Designing a minibinder against a SprT-like protein

The target was a SprT-like domain-containing protein from Verrucomicrobiales, and the sequence used may represent one domain of it.

Target sequence: MPVPPRRSGLDEGLTIMVREWLIQAGAPAAGARQTNVVWNARMRTTAGTAQPRTSRIELNPALLGLGEAEVHRTLRHEAAHLLAHWRAGRRRILTHGAEWRQACVDLGIPGEPATHTLPFPRRRMAPKYFYQCPACRLTVRRVRRITRATACLRCCRAHSGGHFDSRFQFHRIPPPAAGTAMPPAE

The starting design was a minibinder of 64 residues: QPFDFYLYEEMLEEKIDQMESNGEEPTAEALNEHLSPFAGRAKVVVQDGGIFILIAISSSDLQQ

Structure prediction before any mutation:
Amino acid sequence: MPVPPRRSGLDEGLTIMVREWLIQAGAPAAGARQTNVVWNARMRTTAGTAQPRTSRIELNPALLGLGEAEVHRTLRHEAAHLLAHWRAGRRRILTHGAEWRQACVDLGIPGEPATHTLPFPRRRMAPKYFYQCPACRLTVRRVRRITRATACLRCCRAHSGGHFDSRFQFHRIPPPAAGTAMPPAE
Amino acid sequence: QPFDFYLYEEMLEEKIDQMESNGEEPTAEALNEHLSPFAGRAKVVVQDGGIFILIAISSSDLQQ
């Protein structure tokens, strides 16, 4: 067992902190008091999530390696979703629309980008797996197998109205002979 | 920016898992919104009860 478990569970300090930020930003007191911040050890690419119905914010423990400022920025980003939801009431709103952007301003992160993903660890390894579209012969190199059915977008657009069409699904081929130019690994 | 299919795939699968654990049906609209940094180079389609990836790999997206 070489690696200790990643942080998980309720963070009392961040919970107190985010509740204070929400109150100062004008959130309903009941919503702010019910808000909890929880570390989710299963997150991979996502920095955080917000669930307005349960007043729950989840954070990726990988944030701890990026420093306190990044943890707080991510927490404000997710808190903005709660605040926007409460302000909208029963109105349907876009996830990263005007309501969320105003909530970001009120929570001290004006101009926050809608997309906030962590640096995903990526290893540069020689590709082991090669796939080809059977129609246009476009070749894709991978370090791991394709797991979800994937087709050539150009062929599907040209011949199938942009719908998935298994005729254009990438299928595995043998590695090319030495000296053949290869597309970049993915 | 080069297209990182590995990251795309991981982001897609994580979002599907999150939506399903919340009792939400993964729709093409929600998945493509989450994957919007890759718009134009890849997209998700939901078809016949399945979730599929379509990718366009152009010469400008290939690593040197």

The site centred on a target strand around Thr150, flanked by Leu153, Phe164 and several arginines, and extended to a loop around Thr45. The binder paired its second strand with the target strand and laid its first helix against the loop. All structures and binding effects described here were computed, and none was measured experimentally.

In the first round, Ile53Tyr/Leu54Ile, in the binder's second strand, was expected to weaken binding severely. Ile53 had formed backbone hydrogen bonds with target Ala149 and Ala151, while Leu54 lay against Ala151, Leu153, Cys156 and Phe164. The pose shifted, with Ile54 taking over the contacts of Ile53 and Tyr53 facing Ala149 and Phe164. The strand appeared to have slipped by one residue, though neither mutation could be blamed individually.

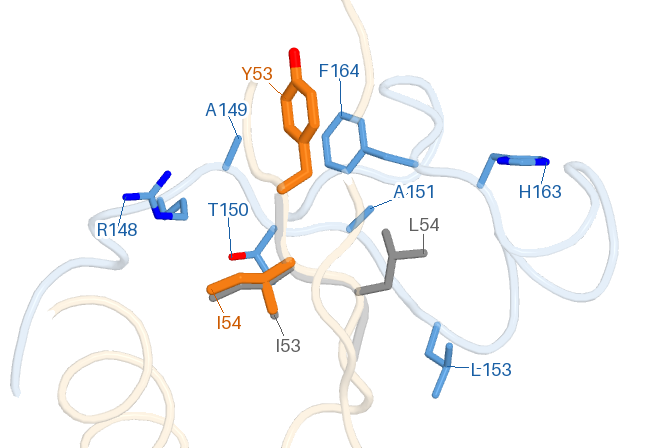
Ile53Tyr/Leu54Ile near target Ala149, Ala151, Leu153 and Phe164, with old side chains gray, new ones orange and target residues blue. Here and below, any dashes link polar atoms that lie close in one sampled model; the text goes by what most predictions agree on, which may be fewer bonds.

When Phe5Glu/His34Asp was introduced into the starting design, predicted binding declined. Phe5, in the first helix, had rested on target Arg142, Ile146 and Glu186, whereas Glu5 formed a salt bridge with Arg141. In the second helix, Asp34 gained a hydrogen bond to target His96. The pose moved and binder Tyr6 lost its packing, so the new polar contacts may have been poor compensation for lost aromatic ones.

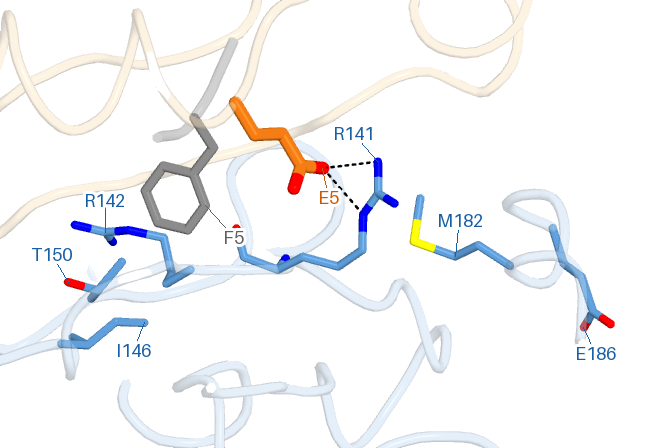
Phe5Glu with target Arg141, Arg142 and Ile146.

The computed outcome of Leu62Gln, near the binder's C terminus, was essentially no change. Leucine had touched target Pro183, while glutamine lay against Val140 and hydrogen-bonded to the backbone of Thr139 and Arg141. The exchange seemed roughly even, and the starting design remained the running best.

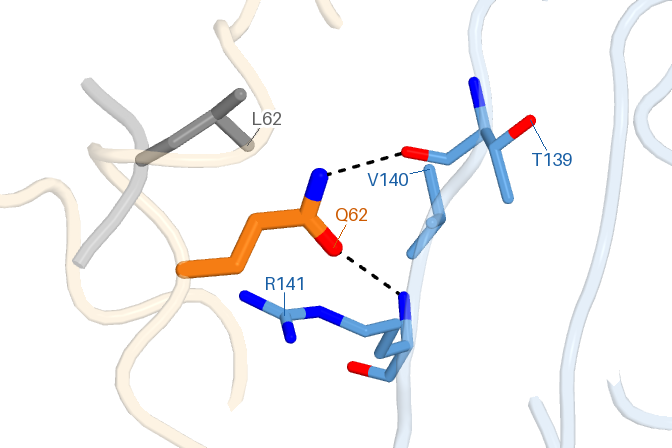
Leu62Gln with target Thr139, Val140 and Arg141, the old binder laid onto the new pose.

Ala56Asp, in the loop after the second strand, was expected to improve binding. Aspartate kept alanine's contact with target Leu153 and added packing and a salt bridge with Arg154, while binder Lys43 gained a hydrogen bond to the backbone of target Gly162. The likely benefit was a complementary charge added with the neighbouring packing intact. This variant became the running best.

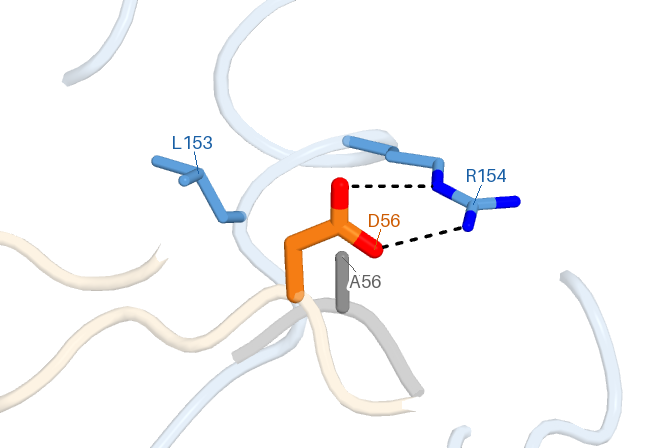
Ala56Asp with target Leu153 and Arg154.

When Leu54Tyr was introduced into the running best, predicted binding fell sharply. No reliable pose emerged. The hydrophobic patch that leucine had occupied, between target Ala151, Leu153, Cys156 and Phe164, probably could not accommodate a larger ring bearing a hydroxyl.

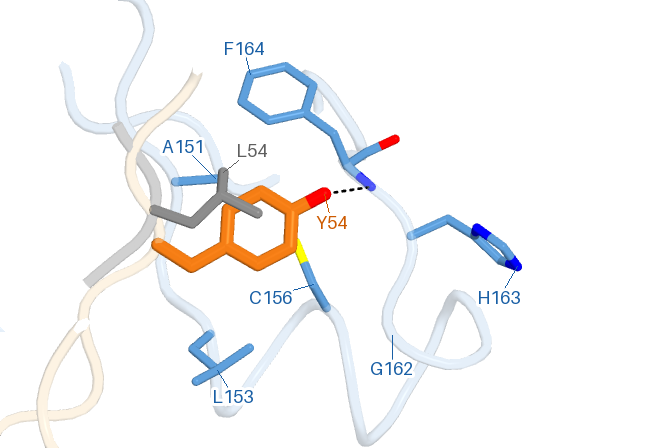
Leu54Tyr with target Ala151, Leu153, Cys156 and Phe164.

The modelled outcome of Lys43Arg/Leu54Ala was a loss of binding strength. Arg43, in the first strand, rested on target Leu153 without lysine's bond to Gly162. Of leucine's partners, Ala54 reached only Leu153. An underfilled patch was a plausible cause, although the two effects were not separated.

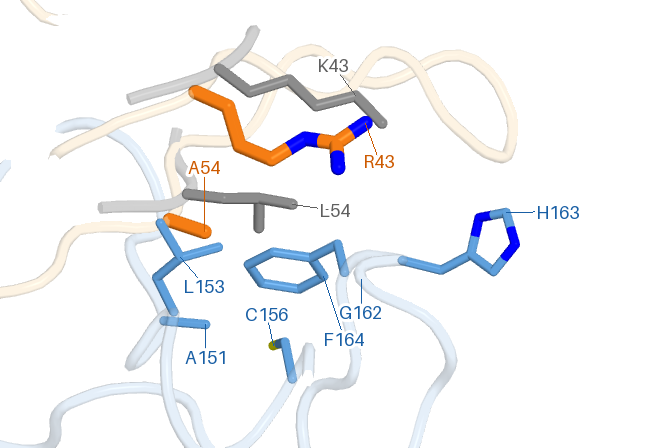
Lys43Arg/Leu54Ala with target Leu153, Cys156, Gly162 and Phe164.

Glu33Ile, in the second helix, was expected to leave binding about as it was. Glutamate had hydrogen-bonded to the side chain and backbone of target Thr95, and isoleucine found no lasting partner. Those bonds apparently contributed little, and the mutation was not kept.

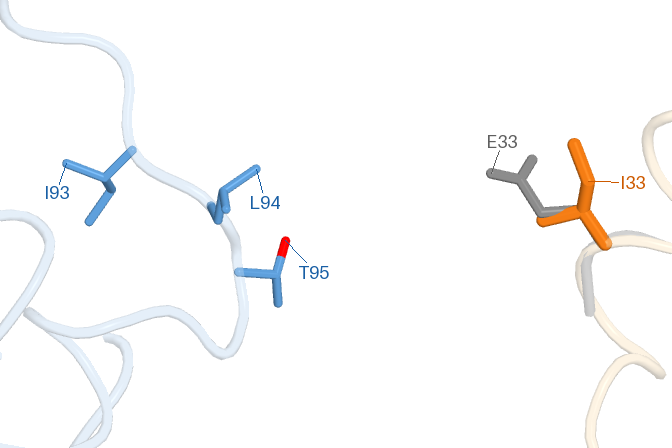
Glu33Ile with target Leu94 and Thr95.

With Pro37Asp/Ala42Tyr in the running best, computed binding declined. Asp37, in the second helix, hydrogen-bonded to target Thr115, which proline had only grazed. Tyr42, in the first strand, made no consistent contact where alanine had brushed Leu153. Elsewhere, binder Phe5 lost target Ile146 and Lys43 lost Gly162, which may have outweighed the new bond.

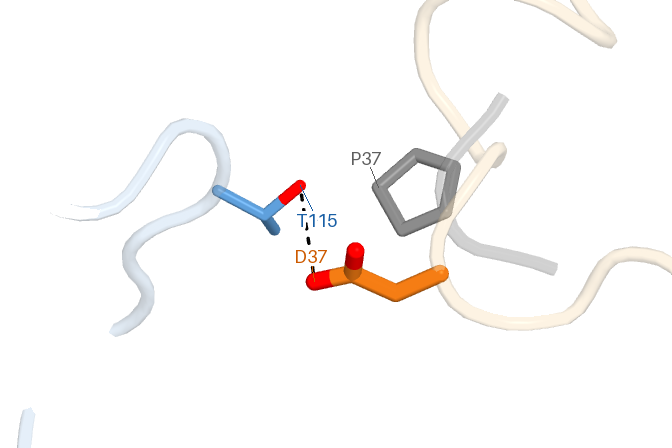
Pro37Asp with target Thr115.

For Leu54His/Asp56Gln, the predicted outcome was a large loss. The complex could not be modelled with confidence. The pair put a polar ring at the hydrophobic patch and removed the charge facing target Arg154, and either could have contributed.

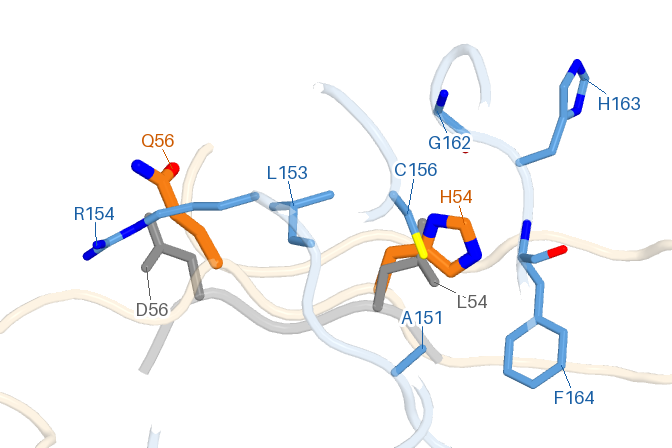
Leu54His/Asp56Gln with target Leu153, Arg154 and Phe164, the variant laid onto the earlier design's pose.

Glu10Ala/Leu62Gln was expected to weaken binding. Glu10, in the first helix, had touched target Thr45 and Phe120, and alanine retained only Phe120. Gln62 again bonded to the backbone of target Thr139 and Arg141, while binder Lys43 lost its bond to Gly162. Since Leu62Gln had been neutral in the starting design, suspicion fell on Ala10, but it was not tested alone.

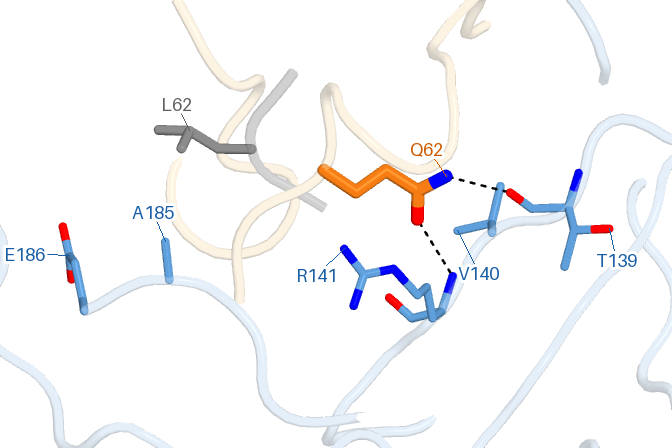
Leu62Gln with target Thr139, Val140 and Arg141.

When Ile57Glu was introduced into the loop after the second strand, modelled binding declined. Isoleucine had packed against target Leu138, whereas glutamate made only glancing contact with Leu138 and Val140. A carboxylate was probably ill suited to this nonpolar spot, despite the arginines elsewhere in the site.

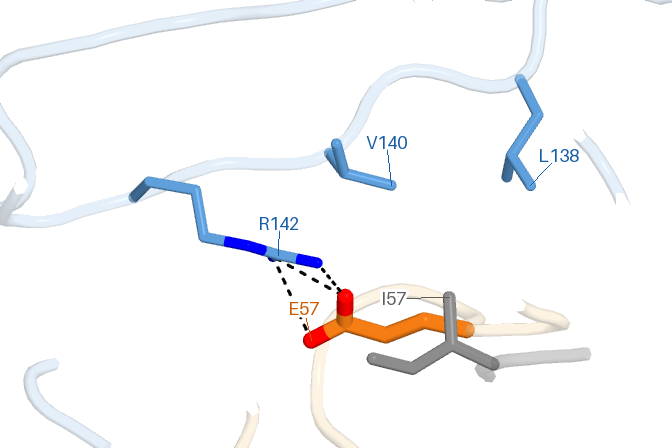
Ile57Glu with target Leu138, Val140 and Arg142.

The predicted outcome of Leu7Tyr, in the first helix, was weaker binding. Tyrosine kept leucine's contact with target Thr45 and also reached Arg122. However, the pose shifted, and binder Phe5 lost its packing on target Ile146, as did Glu14 on Thr46. The larger ring may have displaced the helix.

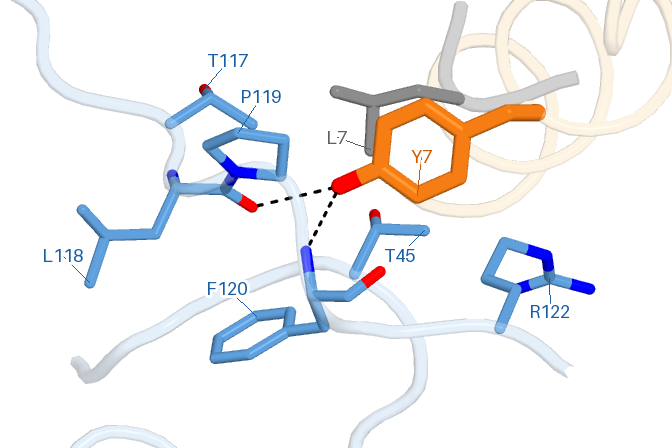
Leu7Tyr with target Thr45, Phe120 and Arg122.

Glu14Gln/Leu62Gln was expected to strengthen binding. Glu14, in the first helix, had hydrogen-bonded to the target loop from Arg44 to Thr46. Gln14 kept a bond to Thr46 and packed on Thr49, while binder Glu10 took up bonds to Thr45 and Thr46. Gln62 bonded to the backbone of target Thr139 and Arg141 and lay against Val140. Removing one of two nearby carboxylates may have let the helix settle differently, but Glu14Gln was never tried alone, so the credit belonged to the pair. Both joined Asp56 in the running best.

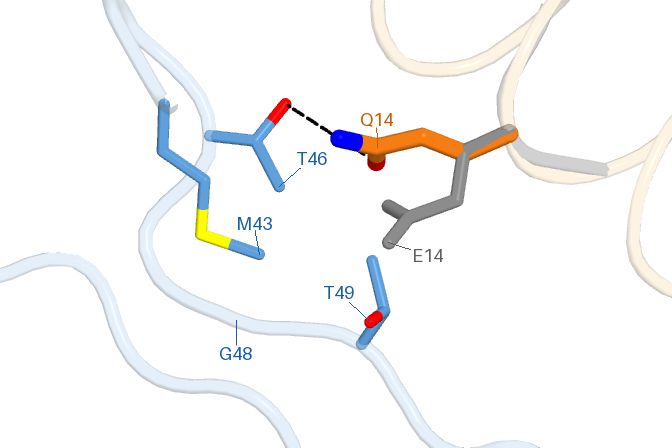
Glu14Gln with target Met43, Thr46 and Thr49, the old binder laid onto the new pose.

When Phe5Leu/Ile51Glu was introduced, predicted binding dropped steeply. No dependable pose was found. Phe5 had packed on target Arg142 and Ile146, and Ile51, in the second strand, had lain along Arg148 and bonded to it through the backbone. Losing either the aromatic ring or a strand-favouring residue might have been responsible.

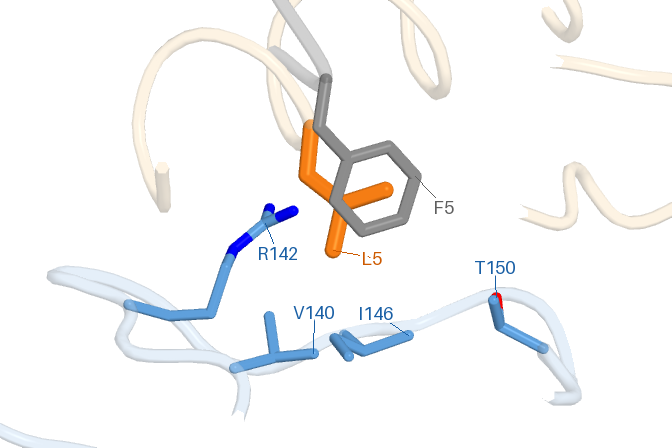
Phe5Leu with target Val140, Arg142 and Ile146, the variant laid onto the earlier design's pose.

The computed outcome of Ile53Lys was a severe loss of binding. Isoleucine had packed on target Arg148 and Thr150 in the middle of the strand pairing, and with lysine the binder could not be placed reliably. Poorer hydrophobic packing and repulsion from Arg148 were both likely causes.

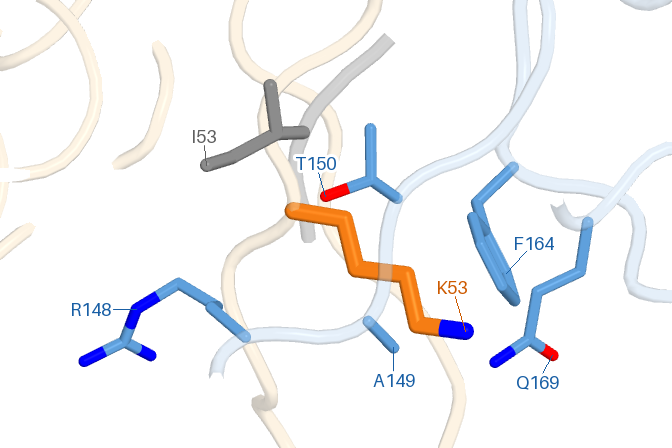
Ile53Lys with target Arg148, Ala149 and Thr150, the variant laid onto the earlier design's pose.

Glu10Leu/Arg41Lys was expected to leave binding much the same. Leu10 gave up glutamate's bonds to target Thr45 and Thr46 and made no stable contact, while loop residue Lys41, like arginine, only skimmed Leu153. The contacts did not explain why this cost so little. Neither mutation was kept.

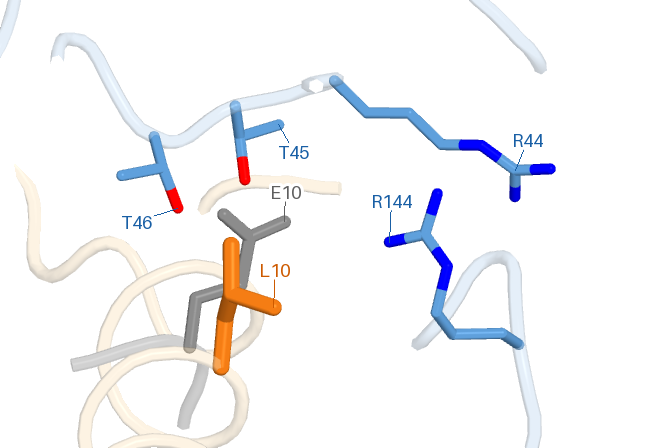
Glu10Leu with target Arg44, Thr45 and Thr46.

When Met11Leu/Ile53Leu was introduced, modelled binding held steady. Leu11, in the first helix, packed on target Thr115, which methionine had scarcely reached. Leu53 preserved isoleucine's packing and backbone bonds, suggesting that a similar aliphatic residue could serve there. The running best was unchanged.

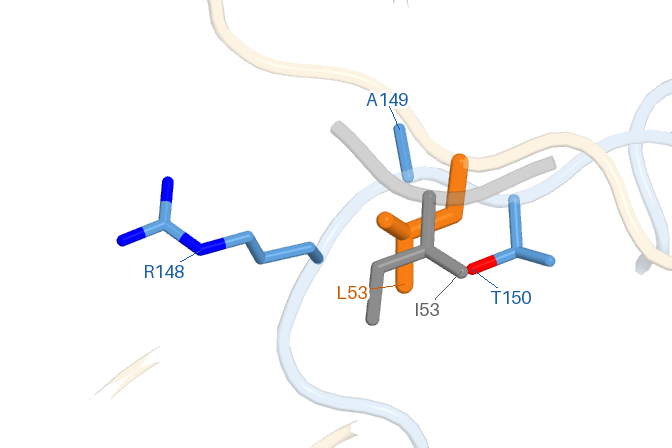
Ile53Leu with target Arg148, Ala149 and Thr150.

The predicted outcome of Glu13Gln/Ile51Met was reduced binding. The salt bridge from Glu13, in the first helix, to target Arg148 became a hydrogen bond. Met51 hardly met that arginine and lacked the backbone bond of Ile51. Both mutations loosened the hold on Arg148, which probably accounted for the decline.

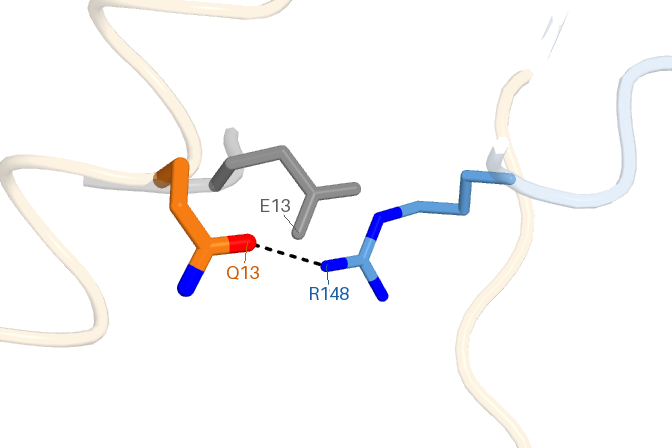
Glu13Gln with target Arg148.

The best design overall carried Glu14Gln/Ala56Asp/Leu62Gln and was predicted, with a confidently modelled interface, to bind far better than the start.

Final sequence: QPFDFYLYEEMLEQKIDQMESNGEEPTAEALNEHLSPFAGRAKVVVQDGGIFILIDISSSDQQQ

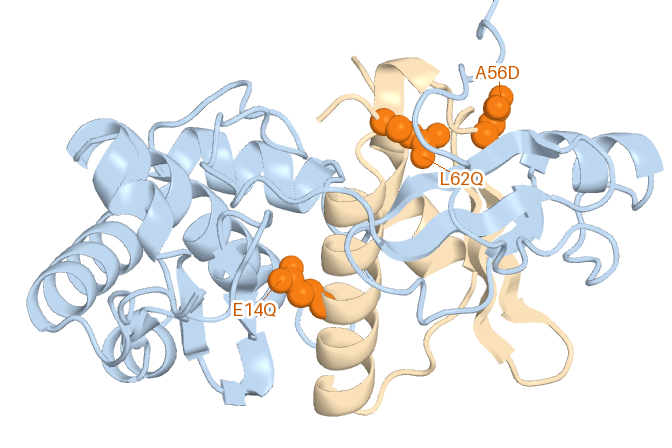
The final complex, with the target pale blue, the binder pale orange and side chains that differ from the start as orange spheres.

The predictions favoured a binder whose strand paired in register with target Ala149 to Leu153 and carried aliphatic side chains. Binder position 54 was best served by leucine against target Leu153, Cys156 and Phe164, and position 53 by isoleucine or leucine against Arg148 and Thr150. Isoleucine was preferred at 57, beside target Leu138. Phe5, Ile51 and Glu13 also seemed worth keeping, although they were changed only in pairs.

Around this core, the predictions favoured aspartate at binder position 56, facing target Arg154, and glutamines at 14 and 62 together, facing Thr46 and the backbone of Thr139 and Arg141. They disfavoured tyrosine at 7 or 54, lysine at 53 and glutamate at 57. Added polar contacts appeared useful only when the hydrophobic packing and strand register were preserved.